Designing a nanobody against a Clostridiales SIS domain protein

How can one binder suit a surface where greasy side chains sit among charged and polar ones? This site, on an SIS domain-containing protein from a Clostridiales bacterium, mixes tryptophan, valine and leucine with lysine, arginine, threonine and exposed backbone.

Target: MINFTKRRKEMLADIEEQYLGIEQAQLDALVDAILEAPRVFTAGWGRAGNIVRILGMNLVHLGKTVFCVGDNSTPAIEKGDLLIIFSASGNTKTITVLCEQAKHFGAKVALISRGGTASAMGQLADLNVVIPPLSHCGRKAGCEPTECYGLTTYQTAFIVSDLVEEMIMDRTGQTLDDIWRHHNNLE

Starting nanobody (VHH): QVQLQESGGGLVQPGGSLRLSCAASGDFASIDMIGWYRQAPGHQRELVAVKIMRNFISYTESVKGRFTISRDNARKMVYLQMNSLKPEDTAVYYCNAVKVNIGYGDNTDDDYWGQGTQVTVSS

Predicted structure:
């Protein structure tokens, strides 16, 4: 029988390791790029796509203009825009093509990934936020990929979306009242 | 598990038009990206047109306004309408399709290519 109290502790420890392993300079560079860009575009597939859309929503609350690649209302990307991607591997061909096209049009590309600068998207990106792999996975016999890299990387990226919002608030002086004014009022 | 077969290439005079067709077999409905690439002699294969997801469409600058990519799911077809053709458009044109596999811990993709069809614009 699985001990789920123990599993909860293990999951939290894994998230802590990945989260604290992210370099602060990379987070700072992402915040700088967000503040500089007139418009932000988000892209990703599946769970990664859902998480980067949450980051996008947080940015809307901060007064940014944000579009999700794939929505019918998404306009053409232009010079000066920022494309933010979450991709665990950094190697999905469809998103890699989006990166290439964004850069061709003069936009900047920011990648949040486990695959990092060695990945196809990581080599194209103007900046990388790397969620490091867990120290105990892939190095121990019997470790399953789903146990090592699955939910923890996505969970860490979800927490990063909130941290980025807090970092921007600190930089700009925006308050919870300012965020509430931008909140979707048609829910 | 998708096979692609291009047709519609050939010899055309400058200013002419061609419509390239790409017949798909297998699970075409699951395809998340369609594209056309071309390769001229002595050059690397280059992207010509791509359609990703529902509404992201992009063209290389030299063909913008002249070429149109489209997809017919009912007929399992990918098209490239090429108008106002120039000698610089001479190349082998390849149909491309990509299926994204949503995984538990990561996403992967299956990348499918046709064999290519020659387009020659004389002059």
């Amino acid at each position: 029988m699985i001990n789920f109290t123990k599993r909860r502790k293990e999951m939290l420890a894994d998230i802590e390791e990945q989260y604290l392993g992210i370099e602060q300079a990379q987070l700072d560079a992402l915040v700088d790029a967000i503040l500089e860009a007139p418009r932000v575009f988000t892209a990703g597939w599946g769970r990664a796509g859902n998480i980067v859309r949450i980051l996008g929503m947080n940015l809307v609350h901060l007064g940014k203009t944000v579009f999700c690649v794939g929505d019918n209302s998404t306009p053409a990307i232009e010079k000066g825009d920022l494309l933010i991607i979450f991709s665990a591997s950094g190697n999905t061909k469809t998103i890699t093509v989006l990166c290439e096209q964004a850069k061709h049009f003069g936009a900047k590309v920011a990648l949040i990934s486990r695959g990092g600068t060695a990945s196809a998207m990581g080599q194209l990106a103007d900046l990388n936020v790397v969620i490091p792999p867990l120290s105990h996975c892939g190095r121990k016999a019997g470790c399953e990929p789903t146990e090592c890299y699955g939910l923890t990387t996505y969970q860490t990226a979800f927490i990063v979306s909130d941290l980025v919002e807090e970092m921007i608030m600190d930089r700009t002086g925006q308050t919870l009242d300012d965020i509430w004014r931008h909140h979707n009022n048609l829910e | 598990q998708v096979q692609l077969q291009e047709s519609g290439g050939g010899l055309v005079q400058p200013g002419g038009s061609l419509r390239l067709s790409c017949a798909a077999s297998g699970d075409f409905a699951s395809i998340d990206m369609i594209g056309w690439y071309r390769q001229a002699p002595g050059h690397q294969r280059e992207l010509v047109a791509v359609k990703i997801m529902r509404n992201f469409i992009s063209y290389t600058e030299s063909v913008k306004g002249r070429f149109t990519i489209s997809r017919d799911n009912a007929r399992k077809m990918v098209y490239l309408q090429m108008n106002s053709l120039k000698p610089e458009d001479t190349a082998v044109y390849y149909c491309n399709a990509v299926k994204v596999n949503i995984g538990y811990g990561d996403n992967t993709d299956d990348d499918y290519w046709g064999q290519g069809t020659q387009v020659t614009v004389s002059s």

Residues are numbered sequentially along each chain, not by an antibody scheme. Every structure and binding change here is computed, not measured. Each variant is made from, and compared with, the best design so far, called the parent.

1. What does V98Q do to binding? It is predicted to weaken it greatly. The binder's Val98, in CDR3, rests against target Lys93 and Thr94, whereas the glutamine variant cannot be placed reliably. A longer, polar side chain probably suits this spot poorly. Val98 stays.

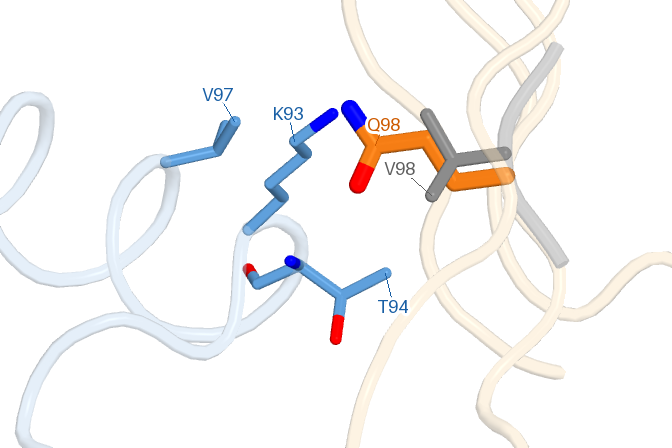
V98Q beside target Lys93, Thr94 and Val97, with the old side chain gray, the new one orange and target residues blue. Dashes in these pictures mark polar contacts in a single prediction; the text counts only contacts that most of the models share.

2. Is D106H likely to gain or lose affinity? Neither; predicted affinity holds. In CDR3, Asp106 touches target Ala88 and Ser89, hydrogen-bonds to the Ser89 backbone and forms a salt bridge with Arg114. Histidine trades these for packing against Tyr149 and a backbone hydrogen bond with Tyr154, perhaps an even exchange. The parent is unchanged.

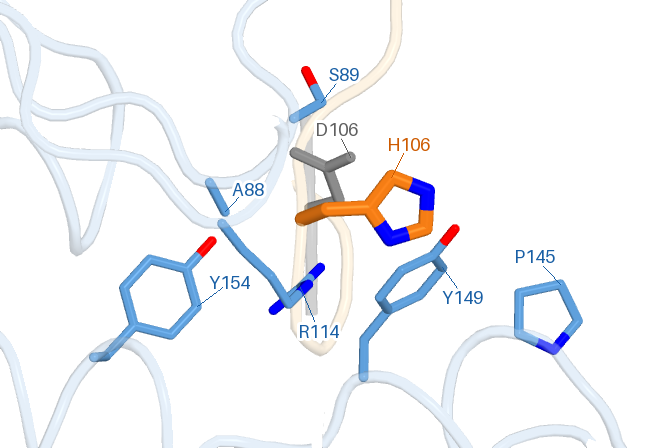
D106H with target Ser89, Arg114, Tyr149 and Tyr154.

3. If we introduce V98H, does binding go down? Yes, it is predicted to drop. Valine's fit against target Lys93 and Thr94 gives way to an uncertain binding arrangement. Like glutamine, histidine is larger and more polar, suggesting that this CDR3 position prefers a compact hydrophobic group. The edit is discarded.

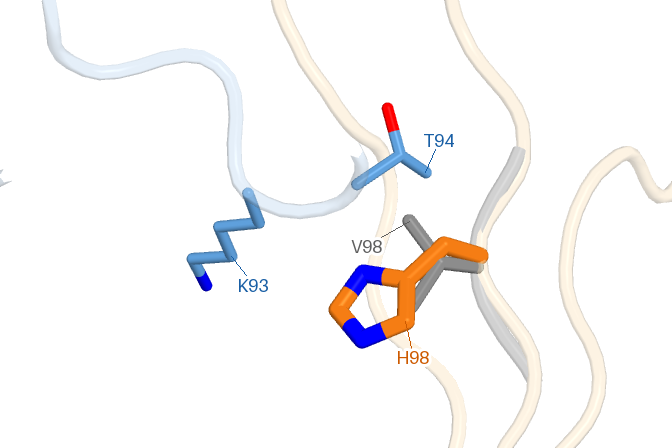
V98H with target Lys93 and Thr94.

4. Is I102N a help, a hindrance or neither? A major predicted hindrance. Ile102 in CDR3 lies against the target loop at Trp45 and Gly46; with asparagine, no dependable complex emerges. An amide is presumably a poor substitute for hydrocarbon beside the tryptophan ring. Ile102 remains.

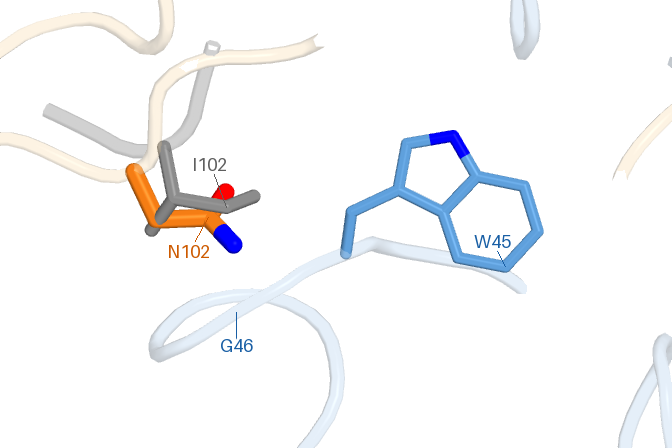
I102N with target Trp45 and Gly46.

5. Could M33E weaken the interaction? Yes, it is expected to weaken it sharply. Met33 in CDR1 covers target Thr94 and Val97, while the glutamate variant's position is unresolved. Burying a charge on this largely nonpolar patch is probably costly. The parent stands.

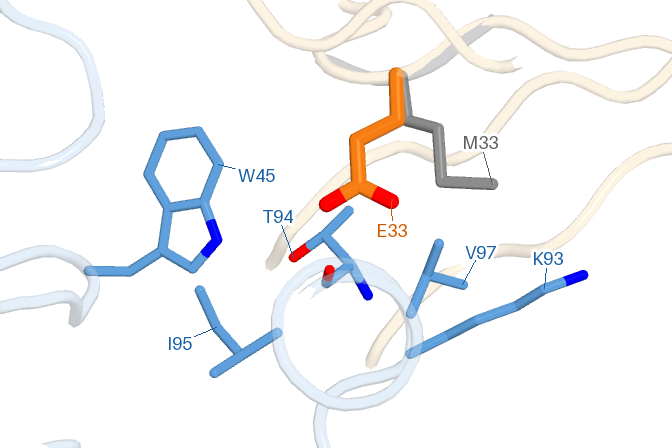
M33E, overlaid on the parent's pose, with target Lys93, Thr94 and Val97.

6. What does F56V/D109E do to binding? It strengthens predicted binding. In CDR2, Phe56 contacts target Leu98 and Gln101, while valine touches Val69 instead. In CDR3, Glu109 keeps aspartate's packing and backbone hydrogen bond with target Lys93, adds contact with Thr92, and bonds to both backbone and side chain of Thr94. Elsewhere, binder Asn55 gains a hydrogen bond to the target's Gly70 backbone, and binder Asp106 loses its bond to Ser89. Glutamate's longer reach may help, but neither edit can be credited alone. This becomes the parent.

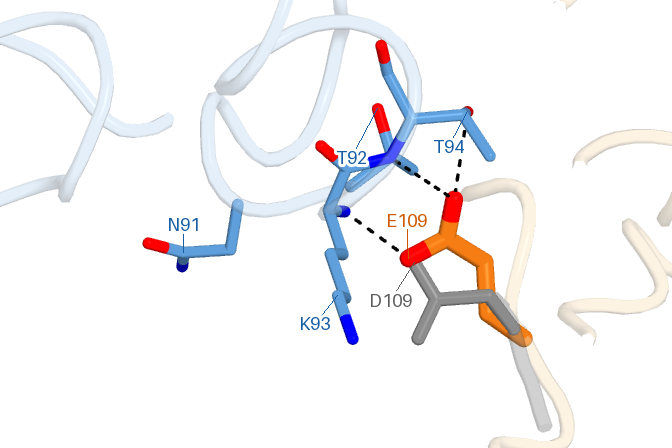
D109E with target Asn91, Thr92, Lys93 and Thr94.

7. Is Y104R likely to gain or lose affinity? It is predicted to gain. In this parent, CDR3's Tyr104 only grazes target Gly150, Leu151 and Tyr154. Arginine settles against Leu151, although binder Val50 loses its packing on target Val97. The flexible chain may fit better than a rigid ring, but these small shifts do not fully explain the gain. Y104R is carried forward.

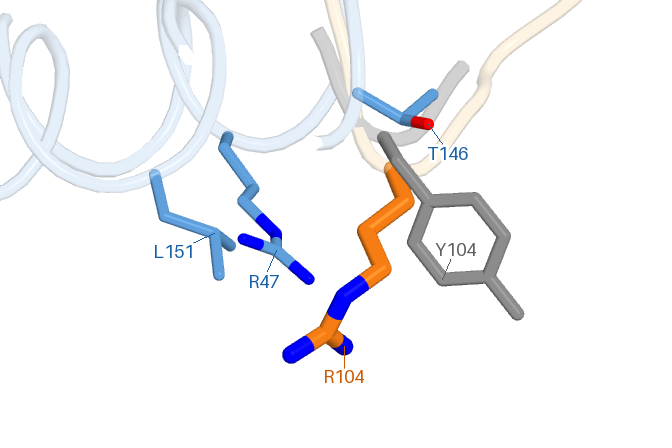
Y104R with target Arg47, Thr146 and Leu151.

8. If we introduce M33R, does binding go down? Yes, predicted binding falls steeply. Met33 now lies across target Lys93, Thr94 and Val97; with arginine, the modelled docking is unreliable. Both charges fare badly at this CDR1 position, which points to a need for nonpolar packing. Methionine stays.

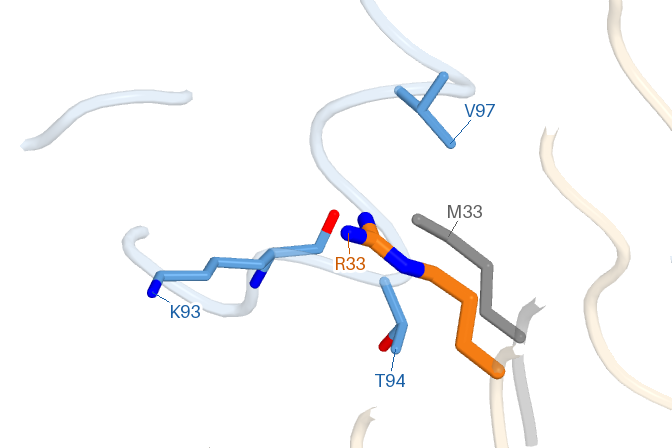
M33R with target Lys93, Thr94 and Val97.

9. Does R104Y/E109D help, hinder or do neither? It hinders predicted binding. Both CDR3 positions revert to their starting residues. Tyrosine still meets target Leu151, but aspartate holds only Lys93, giving up Thr92 and the hydrogen bonds to Thr94. New packing by binder Leu47, Val50 and Asp111 apparently does not compensate, though the two edits' shares cannot be separated. Arg104 and Glu109 remain.

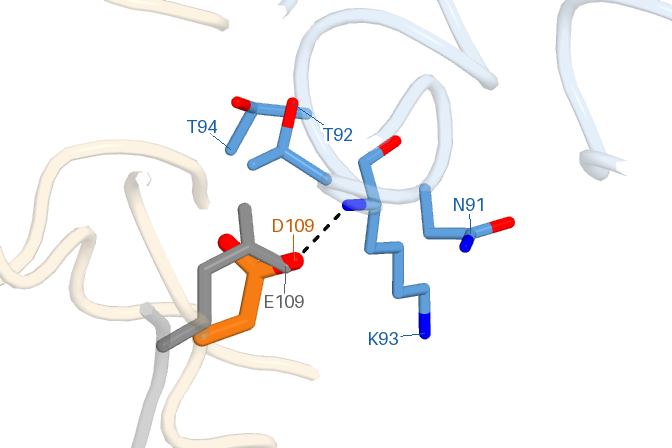
E109D with target Asn91, Thr92, Lys93 and Thr94.

10. Could D32E/D106Q weaken the interaction? Yes, the prediction is weaker binding. CDR1 position 32 touches target Trp45 with either acid. In CDR3, glutamine replaces the salt bridge to target Arg114 with a hydrogen bond and contacts Ser89, while binder Met33 loses target Val97. The missing charge is a doubtful explanation by itself, since D106H is tolerated. Neither edit is kept.

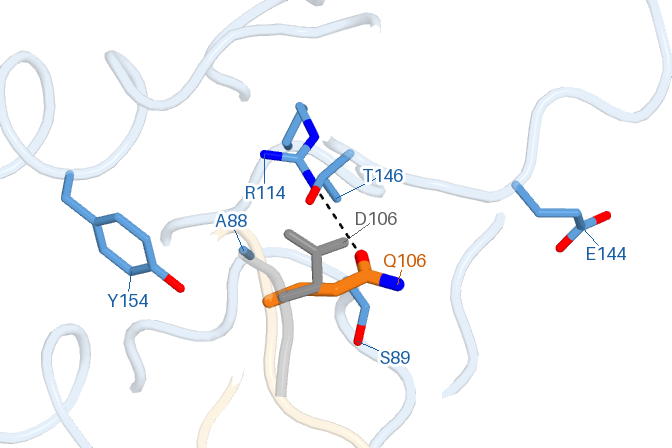
D106Q with target Ala88, Ser89 and Arg114.

11. What does V50Y do to binding? Nothing notable; predicted binding holds steady. Val50 in CDR2 hardly reaches target Val97, and tyrosine fills that gap. However, binder Ile52 exchanges target Val97 and Leu98 for Trp45, and binder Met33 loses Lys93. The ring seems to redistribute packing without improving it. The parent is retained.

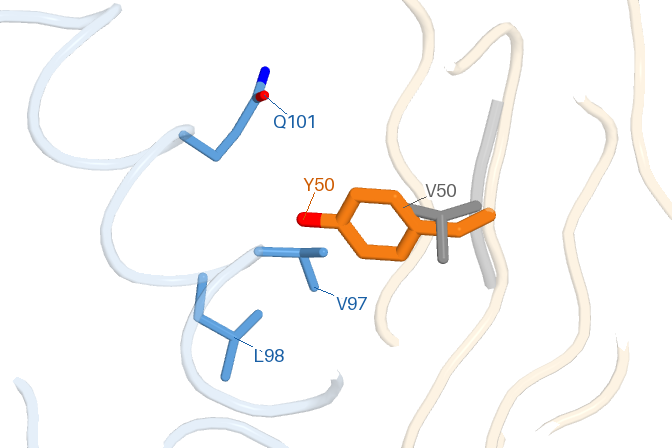
V50Y with target Val97, Leu98 and Gln101.

12. Is D111L likely to gain or lose affinity? It is expected to lose. Asp111 in CDR3 forms a salt bridge with target Lys93, which leucine can only lean against. Binder Met33, Asn96 and Val98 also lose their contacts with that lysine, so the acid may hold it in place for its neighbors. Asp111 stays.

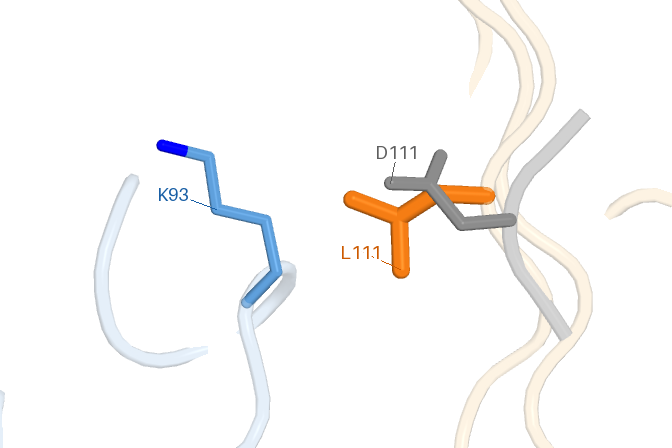
D111L with target Lys93.

13. If we introduce I52W, does binding go down? Yes, modelled binding drops. Ile52 in CDR2 sits on target Val97 and Leu98. Tryptophan spreads over Trp45, Thr94, Ile95 and Leu98, and some new contacts form nearby. But binder Met53 loses target Trp45 and Val69, and binder Asn55 loses a hydrogen bond to Asn72. The bulky ring probably displaces its own loop. Isoleucine is kept.

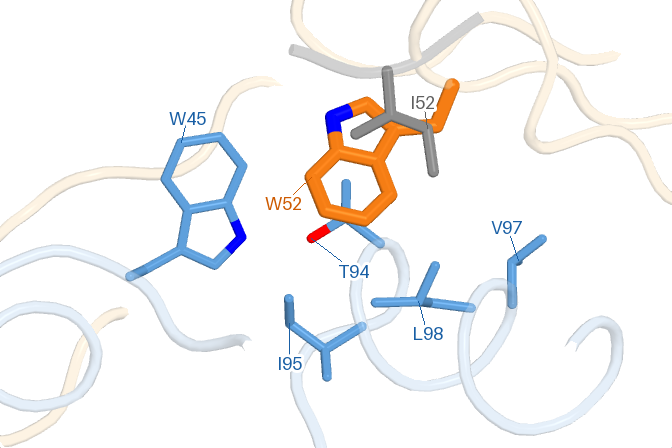
I52W with target Trp45, Thr94, Ile95, Val97 and Leu98.

14. Is S58P a help, a hindrance or neither? A predicted help. Ser58 in CDR2 touches and hydrogen-bonds to target Gln101. Proline gives up the bond but packs against both Val97 and Gln101, while binder framework residues Tyr37 and Leu47 gain contact with target Lys93 and Val97, respectively. Closer packing along the helix plausibly outweighs the lost bond. This becomes the parent.

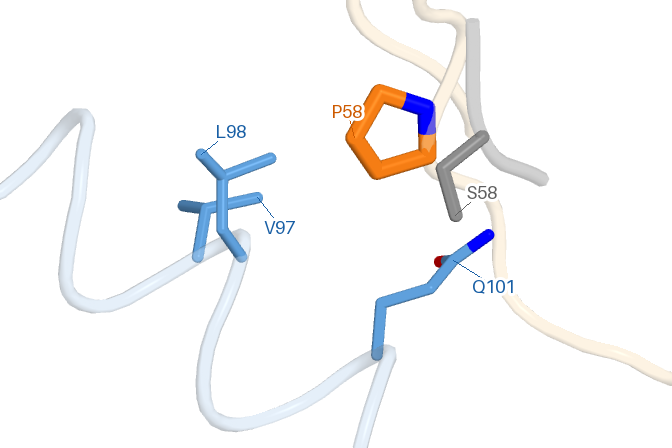
S58P with target Val97, Leu98 and Gln101.

15. Could R104G/N107Q weaken the interaction? Yes, it is predicted to. In CDR3, glycine removes a positive charge close to target Arg47 but leaves Leu151 almost untouched. Glutamine keeps asparagine's hydrogen bond to the target's Trp45 backbone and adds packing there. Lost cover on Leu151 or a looser loop may matter, but neither edit is isolated. Both are dropped.

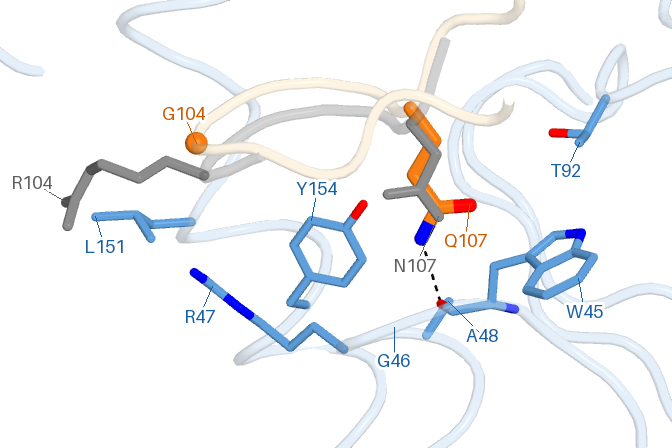
R104G/N107Q with target Trp45, Gly46, Arg47 and Leu151.

The best design carries F56V/S58P/Y104R/D109E. It has a confidently modelled interface and is predicted to bind far better than the start.

Final nanobody: QVQLQESGGGLVQPGGSLRLSCAASGDFASIDMIGWYRQAPGHQRELVAVKIMRNVIPYTESVKGRFTISRDNARKMVYLQMNSLKPEDTAVYYCNAVKVNIGRGDNTEDDYWGQGTQVTVSS

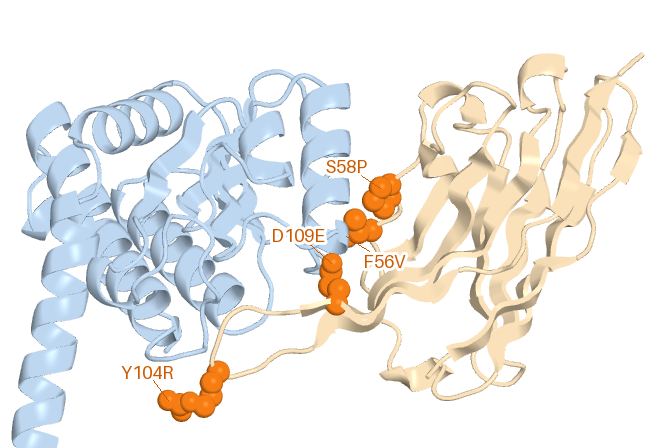
The final complex, with the target pale blue, the binder pale orange and side chains that differ from the start as orange spheres.

What does this target want? The predictions favor nonpolar cover for its Lys93 to Gln101 helix: methionine at binder position 33, compact valine at 98, isoleucine at 52 and proline at 58. The target's Trp45 loop is met by binder Met53 and Ile102, with a hydrogen bond from Asn107 to its backbone.

They also favor an acid at binder position 111 for target Lys93, and arginine at 104 against Leu151 despite nearby Arg47. Glu109 bonds to the backbone of target Lys93 and Thr94, though its benefit is seen only together with Val56. Binder positions 50 and 106 tolerate tyrosine and histidine, respectively.

The changes to avoid are charge at binder position 33, polar replacements at 98 and 102, a bulky ring at 52 and loss of the acid at 111. Added contacts do not necessarily improve predicted binding when neighboring residues lose theirs.